# Editing a minibinder against a terminase large subunit domain

The target was a terminase large subunit domain-containing protein from Gammaproteobacteria, possibly a single domain of it: MNVDITATEPQGAFLNLHCKFPAFVAGFGTGKSEVMCTSALLDSMEGGSDSLIAMYEPTYDLVRLILAPRMEEKLSDWGIRYKYNKSDNIIYTSSGQFGDFVLRTFDNPARIVGYESFRAKIHELDTLNKDHAEHAWNKVIARTGQLPRTYRPIPPTPANTVWVFTTPAGFGFVHDSW

The starting design was a 65-residue minibinder: SKAERLKRSIKQIKAFLKAAEDALKNFKFSKKERKYVKNYIKTIKRLLKFVEKRSEKEKAALAAS

Modelled complex:
């Protein structure tokens, strides 16, 4: 399975890692969801304890049944103290090396308001038609502009990025549409 | 078990690292793209070190029980 990694900088500079990474994630046995969680934890470590990473699934059922439990297991196993508040769907960590994670859906883009995240991870964006996917994408980008106090820039890496995790065919489609 | 899940986590992070390193070897990147991938590899290595330290702590705790 090939993964096309796309990075977007909301501040006007744009860096994309296009289809040049077809082998980049080939070693993950469980596919896109595991890669997304690892990528979120990497970004959280880079942003530090003040960072907020936004993670988007197609539906709330996937957030509740798959994403949240998977993130909780990884945090627990790795010894990262956390508290998951199910009322706001935010995982708060207190390790000093990682930040917080907000879990949202993109099947209702109107709900993508009221927070600002350092970086974002979008799972399965190609499950929507093109117009709906573009609307969700634009809403996510608009919310991806936090510069955490704990973040130390490492040029040319963009501060704010949005990564999409989908099938190889979906990556090609998403890339052509963006 | 936690110990087995930690071993799986380390294997997954190592696979992610290898995929990033292989991408540098097998694909043509611009100078900026190469540096971005290299910075990313550094972050993967930091995460791997963090998880490996946790795994050693868990092994020590099991040996003490």
């Amino acid at each position: 399975m090939n993964v096309d990694i796309t990075a977007t900088e909301p501040q006007g500079a744009f860096l994309n890692l296009h289809c040049k990474f077809p082998a980049f994630v080939a070693g993950f046995g469980t596919g896109k969801s595991e890669v997304m969680c690892t990528s979120a934890l990497l970004d959280s470590m880079e942003g530090g304890s003040d960072s907020l990473i936004a993670m988007y699934e197609p539906t709330y059922d996937l957030v509740r049944l798959i994403l949240a439990p998977r993130m909780e297991e990884k945090l627990s196993d790795w010894g990262i103290r956390y508290k998951y508040n199910k009322s706001d769907n935010i995982i708060y960590t207190s390790s000093g090396q990682f930040g917080d994670f907000v879990l949202r859906t993109f099947d209702n883009p109107a709900r993508i308001v009221g927070y600002e995240s350092f970086r974002a991870k979008i799972h399965e964006l190609d499950t929507l038609n093109k117009d709906h996917a573009e609307h969700a994408w634009n809403k996510v980008i608009a919310r991806t502009g936090q510069l955490p106090r704990t973040y130390r820039p490492i040029p040319p890496t963009p501060a704010n990025t949005v990564w999409v995790f989908t099938t190889p065919a979906g990556f090609g489609f998403v890339h052509d549409s963006w | 078990s936690k110990a087995e899940r930690l071993k799986r986590s380390i294997k997954q992070i190592k696979a992610f690292l290898k995929a990033a390193e292989d991408a540098l070897k097998n694909f043509k990147f611009s100078k900026k793209e190469r540096k971005y991938v290299k910075n990313y590899i550094k972050t993967i290595k930091r995460l791997l070190k963090f998880v490996e330290k946790r795994s050693e702590k868990e092994k020590a705790a099991l040996a003490a029980s």

Two binder helices, joined by a loop, lay against the site. There the target offered a hydrophobic patch around Leu42, Met45 and Trp78, acidic side chains at Glu46, Glu73 and Asp77, and loops carrying Leu17 and Ile154 to Pro158. Every structure and every change in binding was predicted rather than measured. Each candidate was made from the best design so far, the parent sequence, and compared with it.

1. The first candidate, F29Y, brought no real predicted change from the parent sequence. In the binder's loop, Phe29 had rested against target Lys20, whereas tyrosine only grazed target Leu17, and binder Glu33 and Tyr36 lost their packing on that leucine. These contacts apparently counted for little, and the edit was dropped.

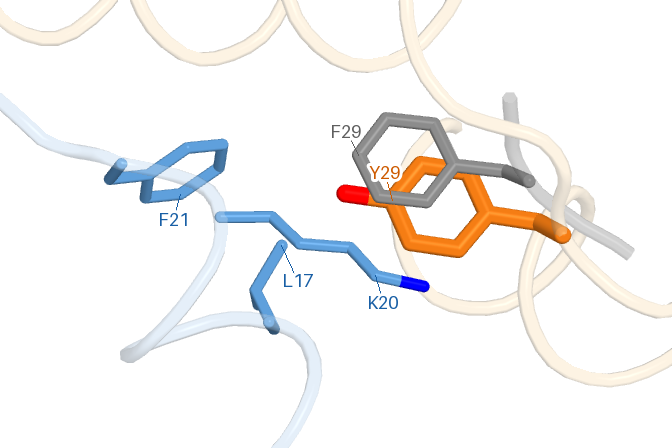
F29Y, with the old side chain in gray, the new one in orange, and target Leu17, Lys20 and Phe21 in blue. Each close-up shows one of several predicted models, with close polar atoms joined by dashes; the text goes by what most predictions agree on, which may be fewer bonds.

2. With S9K/R46Y/L47D, the modelled complex weakened greatly, and the parent sequence stayed. Binder Ser9, on the first helix, had hydrogen-bonded to target Trp78. On the second, Arg46 had touched target Met45, and Leu47 had nestled among target Leu42, Met45, Trp78 and Phe98. No reliable pose emerged. Burying aspartate in that oily patch was a plausible cause, since charges give up their water reluctantly, but the three edits were not separated.

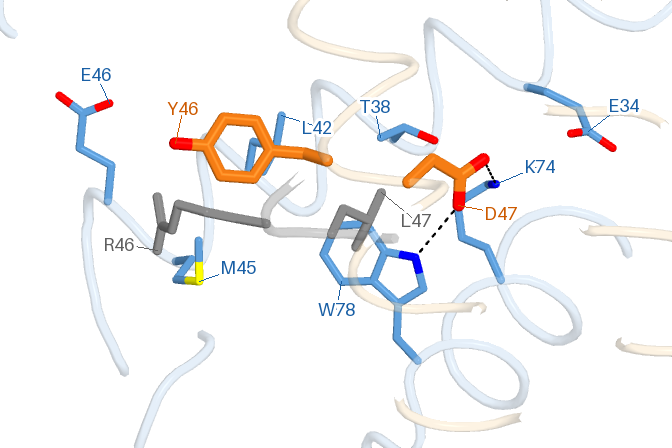
L47D and R46Y near target Leu42, Met45, Glu46 and Trp78.

3. For I13Q/E33H/T43N, the verdict was that predicted binding worsened. Binder Ile13 had packed against target Trp78, which the more polar glutamine merely brushed, and His33 lost the salt bridge that glutamate had made with target Lys20. Binder Asn43 preserved threonine's contacts with target Leu42 and Glu46. The pose moved, and binder Phe16 and Ile44 came off target Leu42. Both packing and charge pairing may have mattered, and none of the edits was kept.

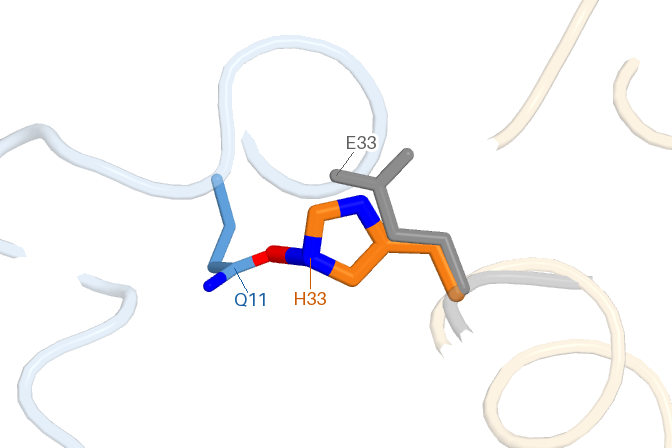
E33H near target Gln11, with the old binder laid onto the new pose.

4. Set against the parent sequence, R5A/F16V/L47R was predicted to be far worse and was discarded. It removed binder Arg5's salt bridges to target Glu73 and Asp77, took away the Phe16 ring that had met target Val25, Phe28 and Leu42, and put a charge at binder position 47. Any of these could have hurt, and without a trustworthy pose the new contacts could not be read.

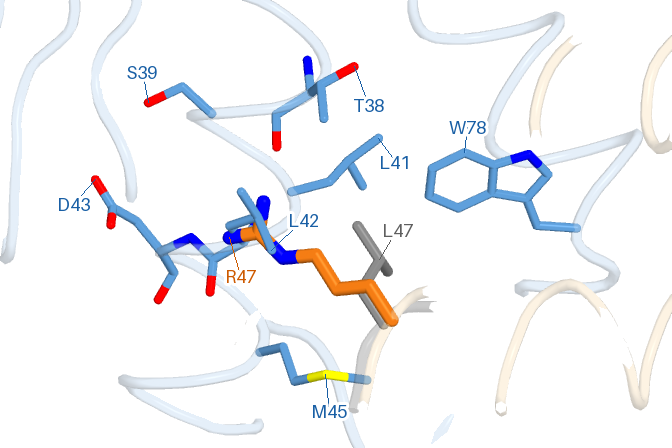
L47R laid onto the earlier design's pose, near target Leu42, Met45 and Trp78.

5. V51E alone was a large predicted regression from the parent sequence, which stood. Binder Val51, on the second helix, had leaned on target Trp78, and with glutamate there the binder could not be placed with confidence. The indole ring probably needed a nonpolar neighbour at this spot.

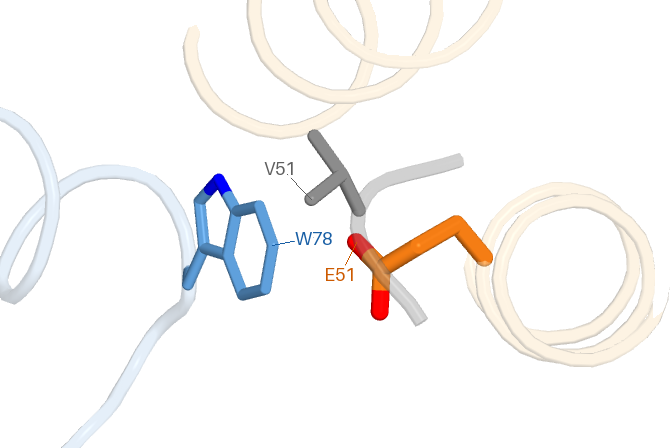
V51E beside target Trp78.

6. Owing to R54A, the modelled complex strengthened, and this candidate became the parent sequence. Binder Arg54, further along the second helix, had hydrogen-bonded to the backbone of target Asp77 and touched target Trp78 and Gly79. Alanine kept only the tryptophan contact, so the contacts did not explain the gain. Perhaps a small, helix-favoring residue cost less to hold in place than a long, flexible one.

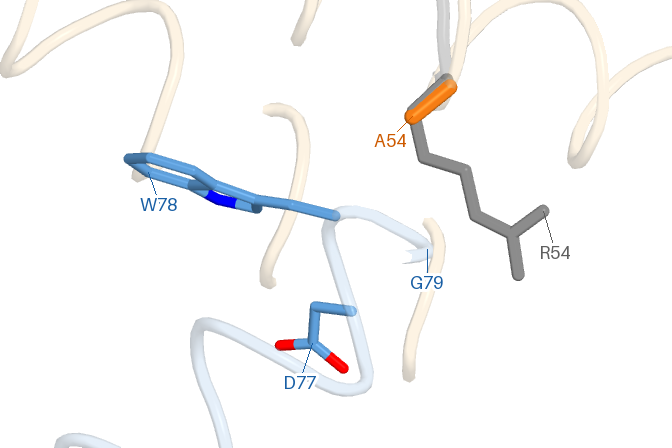
R54A beside target Asp77, Trp78 and Gly79.

7. For D22Y/N39H/L47V, predicted binding improved, and all three edits were carried forward. Binder Tyr22 reached target Val3, where aspartate had lacked a steady partner. Binder His39 hydrogen-bonded to target Glu46 in place of Thr157, still touching target Ile154. Binder Val47, smaller than leucine but still hydrophobic, kept target Leu42, Met45 and Trp78 while giving up Phe98. The pose shifted too, bringing binder Ser9, Gln12 and Phe16 to target Lys74, Val35 and Phe14, respectively. The gain may have come from this reseating, and no single edit could be credited.

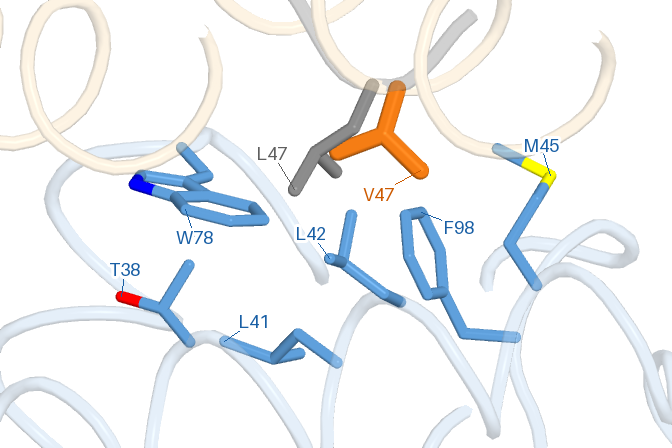
L47V among target Leu42, Met45, Trp78 and Phe98.

8. Compared with the new parent sequence, I13W/K35Q/V51R was computed to be far worse and was set aside. Binder Ile13 and Val51 had met target Trp78 from different helices, while binder Lys35 had touched target Pro155. No dependable pose was found. A charge at position 51 echoed V51E, although crowding by the bulky new tryptophan could also have contributed.

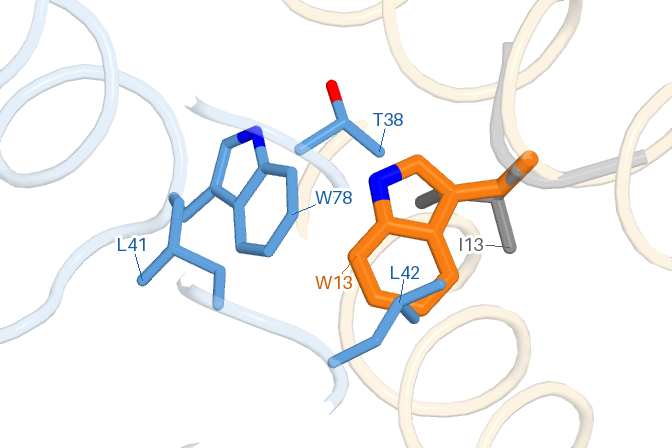
I13W laid onto the earlier design's pose, near target Thr38, Leu41, Leu42 and Trp78.

9. L6F/K11R/V47Q marked a steep predicted regression from the parent sequence and was not kept. Binder Phe6 touched target Asp77 as leucine had, and Arg11, at a previously unengaged position, only skimmed target Gln11. Binder Gln47 gained a hydrogen bond to the backbone of target Thr38 but lost target Met45, and binder Ser9 lost its bond to target Trp78. The new bond may not have repaid the cost of putting an amide in hydrophobic surroundings.

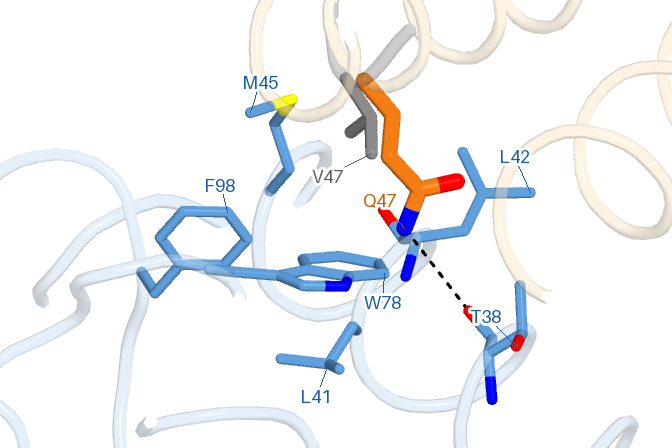
V47Q among target Thr38, Leu42, Met45 and Trp78.

10. With Q12N/F16W/V37L, the modelled complex weakened sharply, leaving the parent sequence in place. Binder Gln12 had lain along target Glu34, Val35 and Thr38, hydrogen-bonding to the last, while the shorter asparagine met target Phe28 instead. Binder Trp16 kept most of phenylalanine's partners but traded target Phe14 for Phe24 and Phe28, and binder position 37 moved from target His18 to Phe21. In the shifted pose, binder Ser9 lost its bonds to target Lys74 and Trp78. The larger ring may have helped displace the first helix.

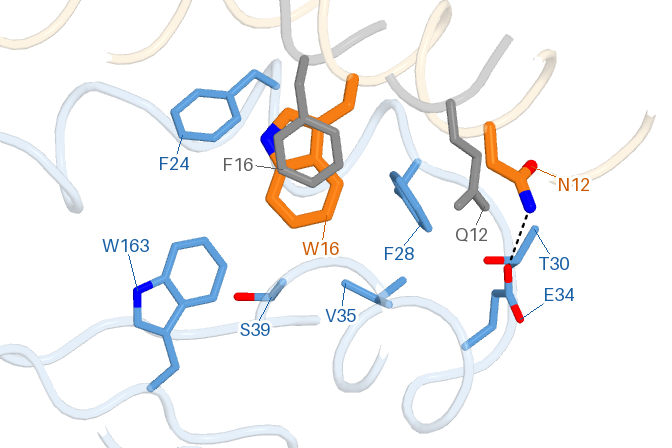
F16W and Q12N near target Phe24, Phe28, Glu34, Val35 and Trp163.

11. The verdict on K2M/I13M/V51D was much poorer predicted binding, and the edits were dropped. Binder Lys2 had touched target Asp77, and binder Ile13 and Val51 had flanked target Trp78. As with every charge tried at position 51, no convincing pose remained. That cast suspicion on the aspartate without clearing the two methionines.

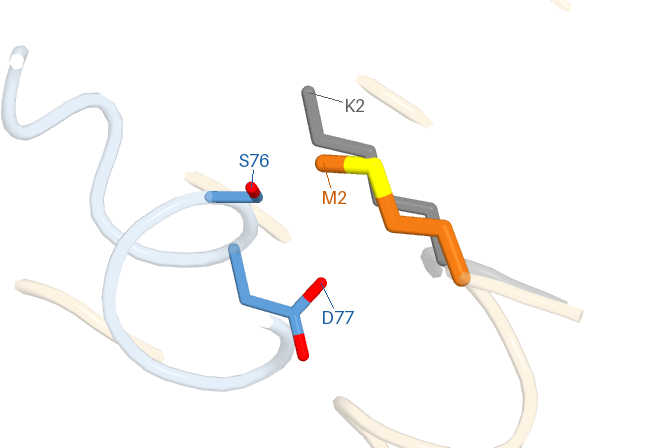
K2M near target Ser76 and Asp77.

12. Against the parent sequence, Y22V was predicted to be about equivalent. Valine, on the binder's first helix, lost the contact with target Val3 and found no steady replacement. That contact therefore seemed dispensable, and unlikely to explain the gain in candidate 7. The parent sequence kept Tyr22.

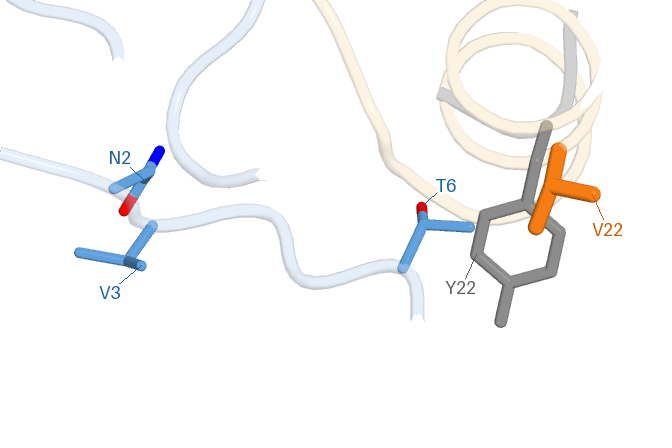
Y22V near target Asn2, Val3 and Thr6.

13. F16Y/Y36R/V47N was a large predicted step back from the parent sequence and was discarded. In a shifted pose, binder Tyr16 held target Ser39, Leu42 and Trp163 but lost Phe14, Val35 and Thr38. Binder Arg36 formed a salt bridge with target Glu46, yet sat near the like charge of target Arg119, and binder His39 lost its bond to that glutamate. The polar binder Asn47 no longer reached target Trp78. Lost packing and repulsion plausibly outweighed the new ion pair.

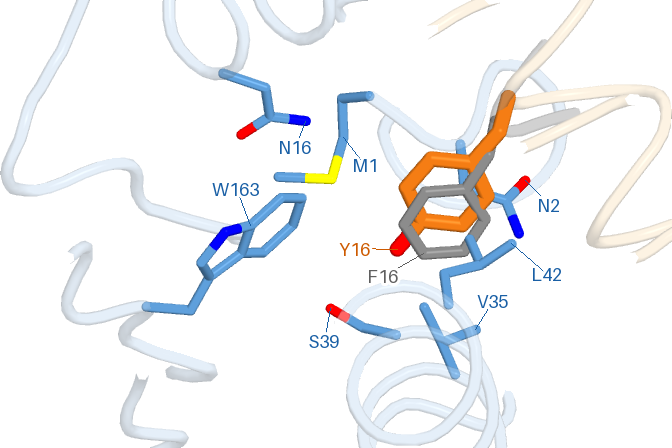
F16Y near target Val35, Ser39, Leu42 and Trp163.

14. After Y36F, the modelled complex held about as well as before. Phenylalanine, on the binder's second helix, lay against target His18, Thr157 and Pro158 just as tyrosine had, suggesting that the ring did the work and the hydroxyl added little. The parent sequence retained Tyr36.

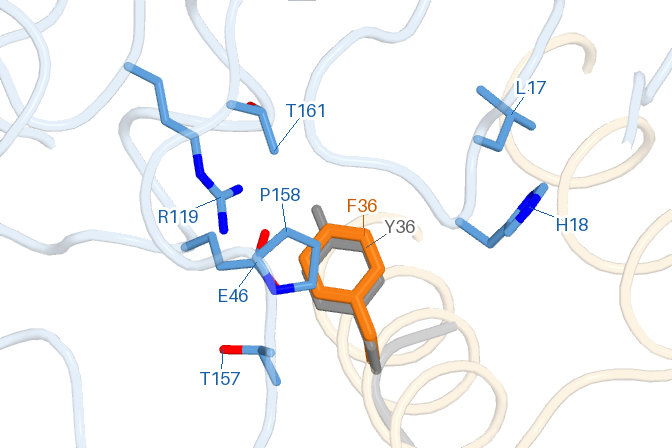
Y36F near target His18, Thr157 and Pro158.

15. For V47Y, predicted binding worsened greatly, so valine stayed. Binder Val47 had fitted among target Leu42, Met45 and Trp78, whereas tyrosine yielded no credible pose. A space that accepted leucine and valine was probably too tight for a rigid ring with a polar tip.

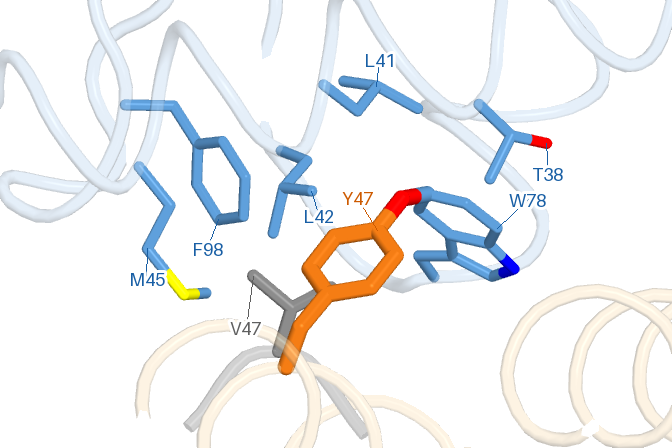
V47Y among target Leu42, Met45, Trp78 and Phe98.

The best design overall was candidate 7, which carried D22Y/N39H/L47V/R54A and was predicted to bind far better than the start, with a confidently modelled interface.

Its sequence was: SKAERLKRSIKQIKAFLKAAEYALKNFKFSKKERKYVKHYIKTIKRVLKFVEKASEKEKAALAAS

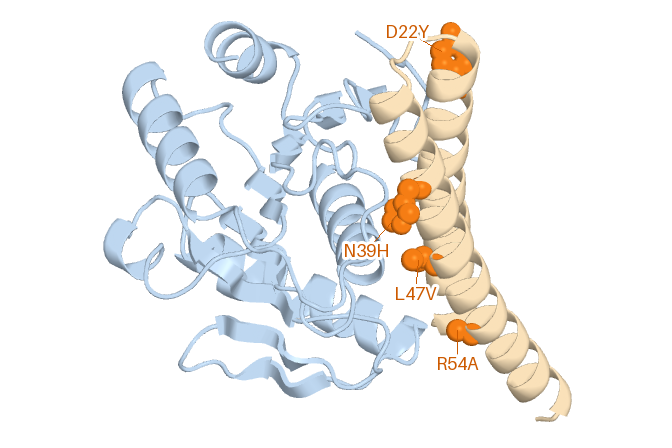
The whole final complex, with the target in pale blue, the binder in pale orange and the side chains that differ from the start as orange spheres.

The predictions favored a binder that covered target Leu42, Met45 and Trp78 with compact, nonpolar side chains: valine at binder positions 47 and 51 and alanine at 54, supported by Ile13 and Ile44. The single edits gave the clearest guidance, arguing against tyrosine at 47, glutamate at 51 and arginine at 54. The grouped edits suggested, less firmly, keeping binder Phe16 against target Phe14, Leu42 and Trp163.

Around that core, the favored design placed polar groups where they had partners: binder Arg5 with target Glu73 and Asp77, Ser9 with target Lys74 and Trp78, Gln12 with target Thr38, and His39 and Thr43 with target Glu46. Binder position 36 accepted tyrosine or phenylalanine, and positions 22 and 29 tolerated the edits tried. Above all, the predictions favored keeping charged and polar side chains out of binder positions 47 and 51, since every candidate that put one there fared far worse.